User: How can an antibody grip a site where exposed strand backbone and hydrophobic side chains sit among charged helix and loop residues? The target is the UPF0251 protein GX581_04255 from Clostridia.

Target sequence: MSRPRKFRKVCQMPDNSRFGPLDAPEGINDYVNMTVDEYETIRLIDLEGFNQEECAQQMNVARTTVQGIYVNARRKLAESLVEGKGLLIDGGEYTLCEEADDVCGPGCRRRRRGQGGNHRRGR

Starting antibody Fv: VH: EVQLVESGGGLVQPGGSLRLSCAASGFTFSDYAMNWVRQAPGKGLEWVSWIHSDGSFTVYADSVKGRFTISRDNAKNSLSLQMNSLRDEDTAVYYCARFGRQDGYWGMDVWGQGTTVTVSS VL: DIQMTQSPSSVSASVGDRVTITCRASQGVTNSLAWYQQKPGKAPKFLIYAASNLYSGVPSRFSGSGSGTDFTLTISSLQPEDFATYYCLQRYFYPFTFGGGTKVEIK

Structure prediction before any mutation:
Amino acid sequence: MSRPRKFRKVCQMPDNSRFGPLDAPEGINDYVNMTVDEYETIRLIDLEGFNQEECAQQMNVARTTVQGIYVNARRKLAESLVEGKGLLIDGGEYTLCEEADDVCGPGCRRRRRGQGGNHRRGR
Amino acid sequence: EVQLVESGGGLVQPGGSLRLSCAASGFTFSDYAMNWVRQAPGKGLEWVSWIHSDGSFTVYADSVKGRFTISRDNAKNSLSLQMNSLRDEDTAVYYCARFGRQDGYWGMDVWGQGTTVTVSS
Amino acid sequence: DIQMTQSPSSVSASVGDRVTITCRASQGVTNSLAWYQQKPGKAPKFLIYAASNLYSGVPSRFSGSGSGTDFTLTISSLQPEDFATYYCLQRYFYPFTFGGGTKVEIK
Repeated sequence: MSRPRKFRKVCQMPDNSRFGPLDAPEGINDYVNMTVDEYETIRLIDLEGFNQEECAQQMNVARTTVQGIYVNARRKLAESLVEGKGLLIDGGEYTLCEEADDVCGPGCRRRRRGQGGNHRRGR
Repeated sequence: EVQLVESGGGLVQPGGSLRLSCAASGFTFSDYAMNWVRQAPGKGLEWVSWIHSDGSFTVYADSVKGRFTISRDNAKNSLSLQMNSLRDEDTAVYYCARFGRQDGYWGMDVWGQGTTVTVSS
Repeated sequence: DIQMTQSPSSVSASVGDRVTITCRASQGVTNSLAWYQQKPGKAPKFLIYAASNLYSGVPSRFSGSGSGTDFTLTISSLQPEDFATYYCLQRYFYPFTFGGGTKVEIK
């Protein structure tokens, strides 16, 4: 029952907030809402290969909090994919990782995209 | 102070049109998704529509789809609801509500006081 | 659309009473459920988010529990300012849907 309220540390907002079936003949009518912190657990665990403990350290929350967020995220992703519903990424209890004087962790080292493409590091 | 103020309600005949406005102040309006929620006399709350913070995407309740259009002007800190082909069942108090985001809470945390729409022949 | 069924539709109670309100979703909504309080002639007020977390400034006598399809809002010791109508809202799917409301009245 105790669920300590902590803002989950997230690297940055997703580049794309809407996903859906390209095959939808009448457009997408139903959207599953995935929160930004839910999206982040999918990115860290499933794309970047973090285990739940590493993800928890990255997001500055307890492992059991990550487990709860991740289970919900996976269900939402599966329902979007299997039932042909849109996925809309919005909301949640998160804070963005601050740059410069803050250590954002290995999951946040994103390739910088500057004007004119001068920075190629962090790929 | 964070504030939302609705306007544009009034009496209209079935088949008519109205445009509601919601003026936002005290926060960075363009950071927030916005909602319209209505309440018919003596009835419960009904969610009507949602618009993304940048205005690029909208979602509607089935009861209003095709008749209502939500829009926003982030330069003017305003939200609008264009209501066409009005019916008796659209009679309600209409609220605008912002949706909390980063460093806020997951829900419609700030509401306006509402504006009344009456559709009557 | 996800149908949200609240019960009871009204309850008569005295100051100091424990009041429990239920909300049932027609399909699983994870913890994507909020509670709102509304007094006559006023806009709703945000009360609980993510099924069980209190919004800022909400008294600790309010609590929420549940996940999936079955949720409860509990007021542990009813106060005079708590006489209002309470609504649950699922936020798992757009379009969002409210429950029908539960009116808490003074006995």

Expert: It has to cover the greasy patches while giving partners to the polar groups it takes out of water. Every structure and binding outcome here is computed, not measured. H: and L: mark the antibody's heavy and light chains, unprefixed residues are the target's, and numbering is sequential along each chain. Each step is compared with the reference, the best design so far.

User: What does L:Thr30 to Glu do?

Expert: It is predicted to destabilize the complex. In CDR-L1, threonine rests against the helix residue Asn72. A longer, charged side chain may fit poorly there, but the variant has no reliable pose to confirm that.

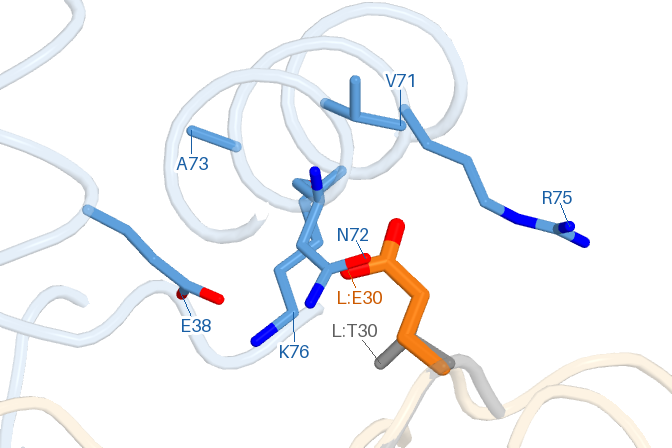
L:Thr30 to Glu overlaid on the reference pose, with the old side chain gray, the new one orange and target residues, including Asn72, Arg75 and Lys76, blue. Throughout, dashed lines are the polar contacts of just the one model drawn; the discussion ignores those that don't recur across predictions.

User: And H:Gly104 to Tyr?

Expert: This too is predicted to destabilize the complex. The CDR-H3 glycine only grazes Phe7 and Glu93. Tyrosine cannot be placed with confidence, so crowding by its ring is only a possible explanation.

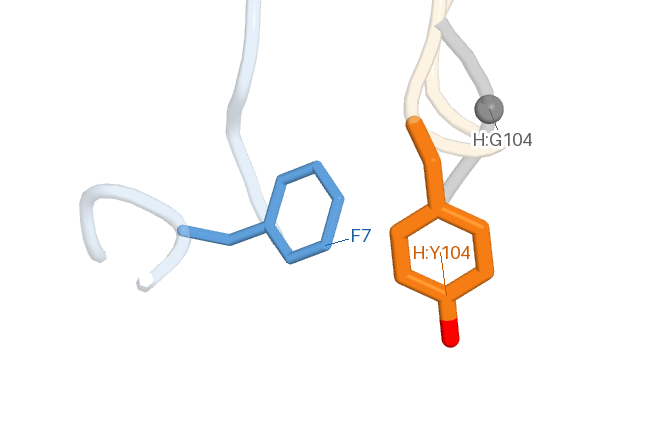
H:Gly104 to Tyr, shown with Phe7.

User: What about L:Thr30 to Leu, L:Tyr49 to His and L:Tyr94 to Gly together?

Expert: The prediction is a less stable complex, with no dependable pose. In the reference, L:Thr30 meets Asn72 and the framework's L:Tyr49 meets Glu93. L:Tyr94 in CDR-L3 pairs backbones with Tyr31 and lies against Tyr31, Asn33 and Leu88. Glycine removes that ring and may loosen the loop, though its effect is not isolated.

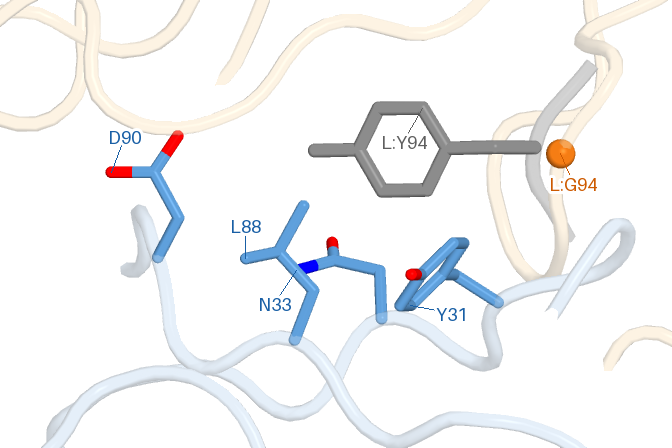
L:Tyr94 to Gly overlaid on the reference pose, with Tyr31, Asn33, Leu88 and Asp90.

User: How do H:Tyr105 to Thr, L:Thr30 to Leu and L:Tyr92 to Gly fare?

Expert: They are expected to destabilize the complex. H:Tyr105 has no lasting contact, but L:Tyr92 pairs backbones with Asn33, hydrogen-bonds to Arg75 and Glu79, and leans on Lys76 and Glu79. Losing this link between strand and helix plausibly hurts, although the change beside Asn72 could contribute and the new pose is uncertain.

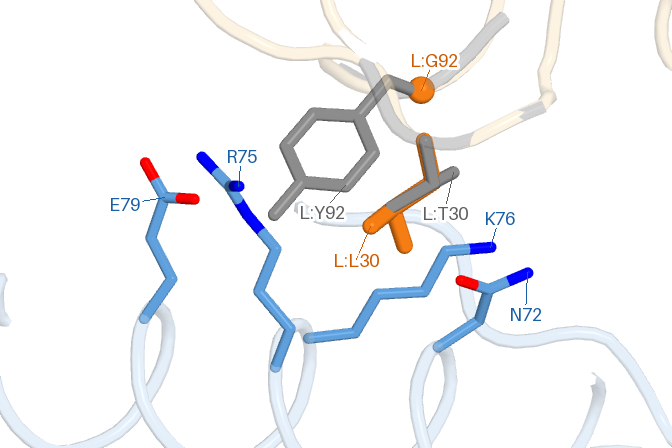
L:Tyr92 to Gly and L:Thr30 to Leu overlaid on the reference pose, with Asn72, Arg75, Lys76 and Glu79.

User: Take H:Phe57 to Met, H:Arg101 to Tyr and L:Gly28 to Val.

Expert: Together they are predicted to destabilize the complex. H:Phe57 in CDR-H2 sits against Arg18, Tyr31 and Leu88, while H:Arg101 just brushes Tyr94 and L:Gly28 skims Arg75. Flexible methionine may be a poor substitute for a flat ring, but no trustworthy pose shows which edit matters.

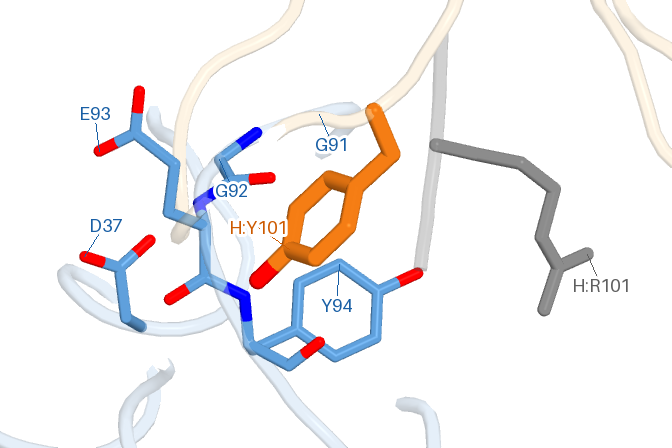
H:Arg101 to Tyr overlaid on the reference pose, with Asp37 and Gly91 through Tyr94.

User: What if the only edit is H:Arg101 to Val?

Expert: The modelled complex is destabilized and its pose unresolved. Arginine's faint contact with Tyr94 does not explain this result.

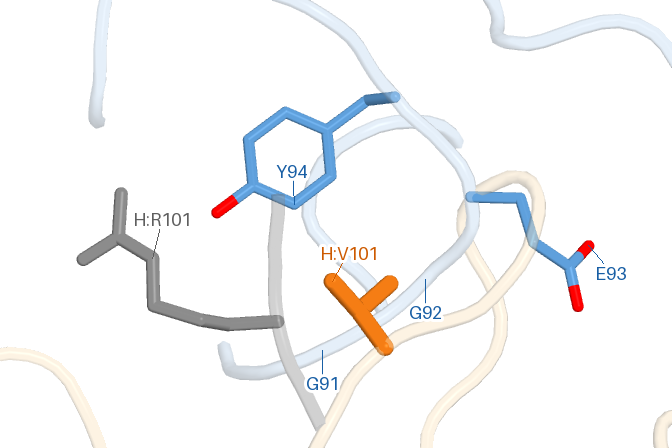
H:Arg101 to Val overlaid on the reference pose, with Gly91 through Tyr94.

User: And H:Val59 to Tyr, L:Gly28 to Leu and L:Arg91 to Ser?

Expert: That set is predicted to destabilize the complex, so the start remains the reference. H:Val59 makes no persistent contact, and L:Gly28 and L:Arg91 scarcely reach Arg75 and Asn33, respectively. With no reliable new pose, the cause stays open.

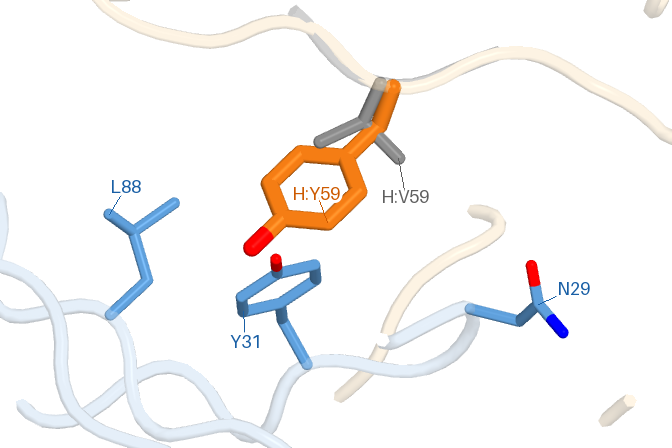
H:Val59 to Tyr overlaid on the reference pose, with Asn29, Tyr31 and Leu88.

User: What happens with L:Phe93 to Leu?

Expert: It is predicted to stabilize the complex greatly, and this variant becomes the reference. The CDR-L3 phenylalanine lies against Tyr31, Val32 and Lys85, while leucine keeps Tyr31 and Val32 and trades Lys85 for Asp30. Elsewhere, L:Thr30 gains packing against Arg75, and L:Tyr49 against Arg5. A smaller side chain that is still hydrophobic may let the light chain settle more snugly.

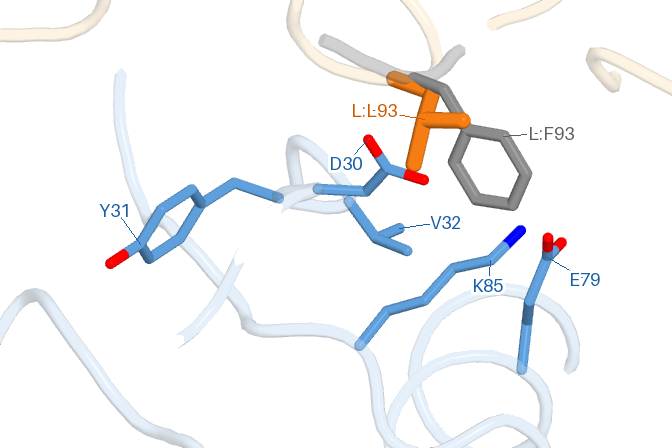
L:Phe93 to Leu, with Asp30, Tyr31, Val32, Glu79 and Lys85.

User: From there, what of H:Gln102 to Tyr, H:Trp106 to Asn and L:Asn31 to Leu?

Expert: Strong destabilization is predicted, without a credible pose. In this reference, H:Gln102 hydrogen-bonds to Glu99, has a backbone hydrogen bond with Tyr94, and contacts Tyr94 and Leu96. H:Trp106 covers Thr35 and Asp90 through Gly92, with a backbone hydrogen bond to Glu93. Asparagine probably cannot cover as much, and leucine cannot repeat L:Asn31's side-chain hydrogen bond to Asn72. Any of the edits could contribute.

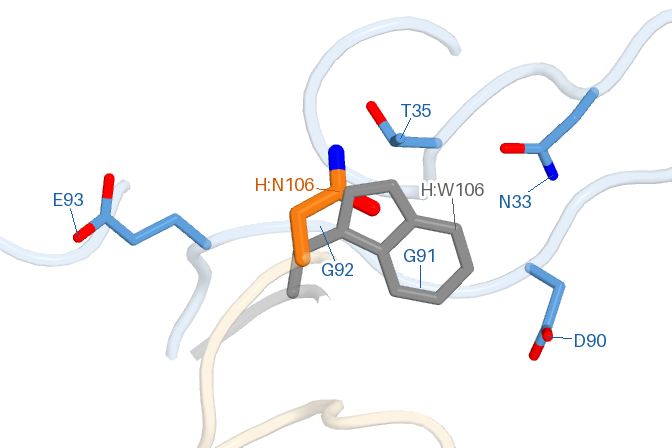
H:Trp106 to Asn, with Asn33, Thr35 and Asp90 through Glu93.

User: How about H:Trp106 to Leu, L:Asn53 to Trp and L:Leu93 to His?

Expert: These are expected to destabilize the complex severely. They remove the broad indole over Gly91 and Gly92, add bulk where CDR-L2 grazes Arg5, and put a polar ring where leucine meets Val32. Lost hydrophobic packing is a reasonable guess, but the variant's placement is uncertain.

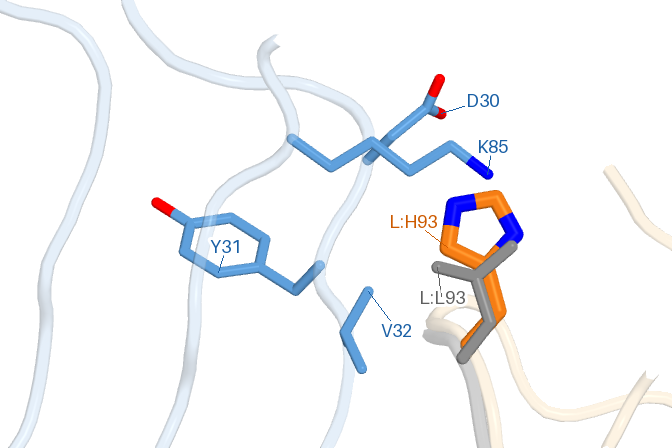
L:Leu93 to His, with Asp30, Tyr31, Val32 and Lys85.

User: What does H:Gly104 to Ala do alone?

Expert: It is predicted to destabilize the complex. Glycine lightly touches Phe7, Gly92 and Glu93, whereas alanine holds no consistent contact. H:Tyr105 gains packing with Glu93, but L:Tyr49 loses Arg5, and L:Leu93 exchanges Tyr31 for Lys85. These distant changes suggest that the methyl group alters how this particular reference sits.

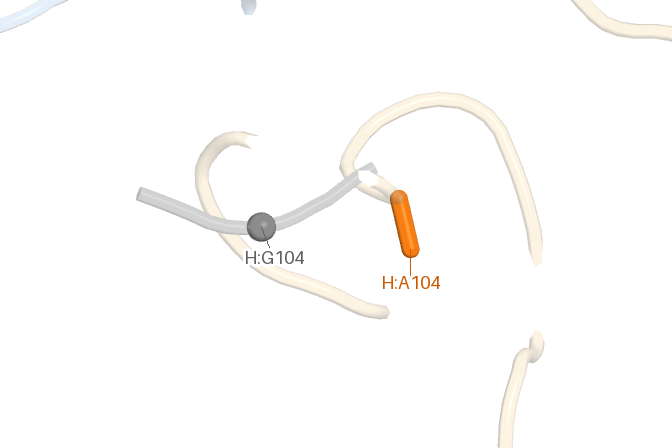
H:Gly104 to Ala, with the earlier binder overlaid on the new pose and no target residue near enough to draw.

User: Consider H:Gln102 to Leu, L:Asn31 to Asp and L:Leu93 to Ser.

Expert: The computed complex is far less stable. H:Leu102 only grazes Tyr94, giving up glutamine's hydrogen bonds and packing, and L:Ser93 keeps only Val32. L:Asp31 swaps the Asn72 hydrogen bond for a salt bridge with Arg5, while L:Tyr49 and L:Arg91 gain hydrogen bonds to Glu93 and Asn33. The losses apparently outweigh those gains.

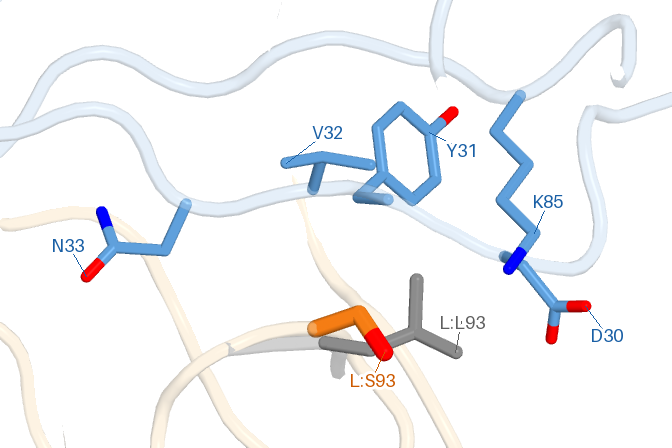
L:Leu93 to Ser, with Asp30 through Asn33 and Lys85.

User: And H:Gln102 to Val, L:Gln27 to Glu and L:Asn53 to Tyr?

Expert: They are predicted to destabilize the complex sharply. Valine lacks the amide that reaches Glu99, and L:Gln27 hydrogen-bonds to Glu79, which could repel a glutamate. Tyrosine also adds bulk near Arg5. These remain inferences, since no firm pose emerges.

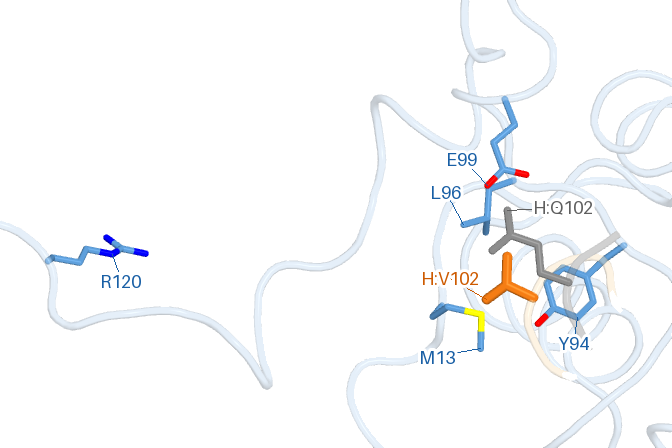
H:Gln102 to Val, with Met13, Tyr94, Leu96, Glu99 and Arg120.

User: What follows from H:Ala33 to Ser, L:Leu54 to Val and L:Phe96 to Ile?

Expert: This step is predicted to stabilize the complex, and all three edits enter the reference. H:Ser33 in CDR-H1 skims Asp90 as alanine does, L:Val54 stays out of steady contact like leucine, and L:Ile96 drops a faint touch on Asn33. The benefit may be indirect: L:Arg91 gains a salt bridge with Asp90 and a hydrogen bond to Asn33, and H:Gln102 meets Phe7. Against that, L:Tyr49 loses its packing with Arg5, as does L:Tyr94 with Tyr31. No single edit can take the credit.

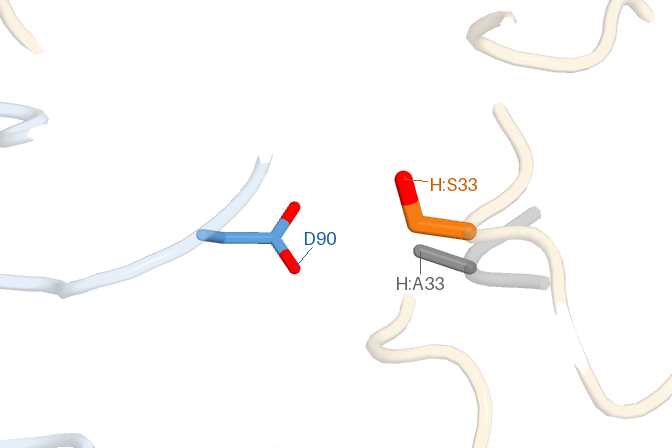
H:Ala33 to Ser, shown with Asp90.

User: What about H:Ser53 to Lys, H:Gln102 to Leu and L:Leu93 to Ser?

Expert: The model has them strongly destabilizing the complex. H:Lys53 just reaches Met13, where serine has no regular partner. Glutamine's packing against Phe7 and Tyr94, and leucine's against Asp30 through Val32, give way to glancing contacts. H:Leu102 and L:Ser93 again appear together in a large predicted loss, which casts suspicion on the pair without separating them.

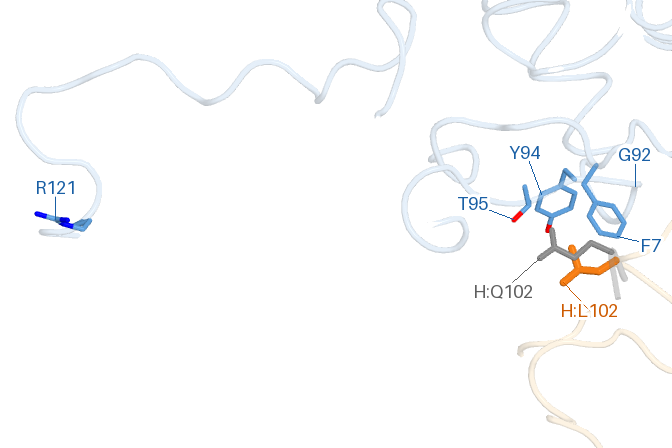
H:Gln102 to Leu, with Phe7, Gly92, Tyr94, Thr95 and Arg121.

User: How do H:Phe57 to Tyr, H:Tyr105 to Asp and L:Tyr94 to Gln compare?

Expert: They are predicted to destabilize the complex greatly. H:Tyr57 keeps Arg18 and Leu88 but loses Tyr31, and H:Asp105 grazes Gly92 instead of Glu93. L:Gln94 preserves the backbone pairing and the Leu88 contact, but lies against Tyr31 in place of Asn33. L:Leu93 also loses Tyr31. Disturbed packing around that ring may outweigh gains such as a salt bridge from H:Arg101 to Glu99.

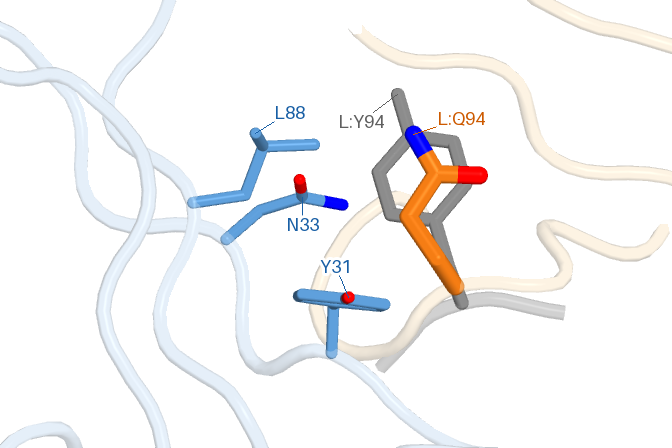
L:Tyr94 to Gln, with Tyr31, Asn33 and Leu88.

User: And H:Gly104 to Ala, L:Asn31 to Asp and L:Ile96 to Phe?

Expert: The combination is predicted to stabilize the complex and becomes the reference. L:Asp31 keeps the hydrogen bond to Asn72 and adds a salt bridge with Arg5. At positions that lacked steady contact, L:Phe96 now rests on Asn33 and H:Ala104 brushes Phe7, Gly92 and Glu93. The pose shifts: H:Asp103 pairs backbones with Tyr94 and hydrogen-bonds to Thr95, H:Gln102 trades Phe7 for Leu96, and L:Arg91 loses its bonds to Asn33 and Asp90. Since H:Ala104 alone is unfavorable in an earlier reference, either its effect depends on context or its companions compensate.

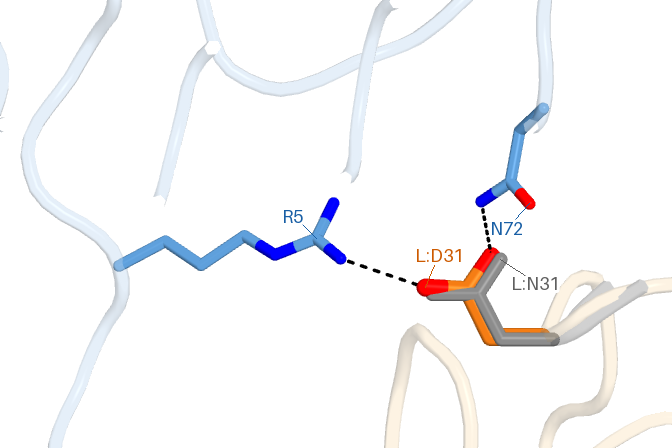
L:Asn31 to Asp, with Arg5 and Asn72.

User: Which design comes out best overall?

Expert: The current reference: VH: EVQLVESGGGLVQPGGSLRLSCAASGFTFSDYSMNWVRQAPGKGLEWVSWIHSDGSFTVYADSVKGRFTISRDNAKNSLSLQMNSLRDEDTAVYYCARFGRQDAYWGMDVWGQGTTVTVSS VL: DIQMTQSPSSVSASVGDRVTITCRASQGVTDSLAWYQQKPGKAPKFLIYAASNVYSGVPSRFSGSGSGTDFTLTISSLQPEDFATYYCLQRYLYPFTFGGGTKVEIK

It carries H:Ser33, H:Ala104, L:Asp31, L:Val54 and L:Leu93, with L:Phe96 restored, and its predicted complex is far more stable than the starting one.

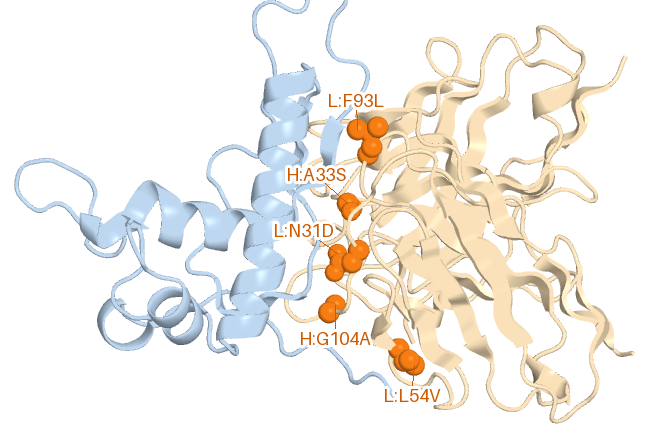
The whole final complex, with the target pale blue, the binder pale orange and side chains that differ from the start as orange spheres.

User: So what does this target want from a binder?

Expert: The predictions favor backbone pairing with its strands: L:Tyr92 with Asn33, L:Tyr94 with Tyr31, and H:Asp103 with Tyr94. Aromatic side chains surround those bonds, with H:Trp50 and H:Phe57 on Leu88, H:Trp106 over Gly91 and Gly92, and L:Tyr92 against the helix. The clearest single gain comes from a compact hydrophobic residue, L:Leu93, in place of phenylalanine beside Val32.

The favored design also matches polar groups, placing L:Asp31 by Arg5 and Asn72, neutral L:Gln27 by Glu79, and H:Ser33 by Asp90, and it keeps H:Gln102 against Tyr94 and Leu96. The evidence for these comes from combined edits.

Single edits argue against glutamate at L:Thr30, valine at H:Arg101 and tyrosine at H:Gly104. More tentatively, the predictions favor keeping the interface aromatics large and avoiding polar replacements for L:Leu93 or hydrophobic ones for H:Gln102.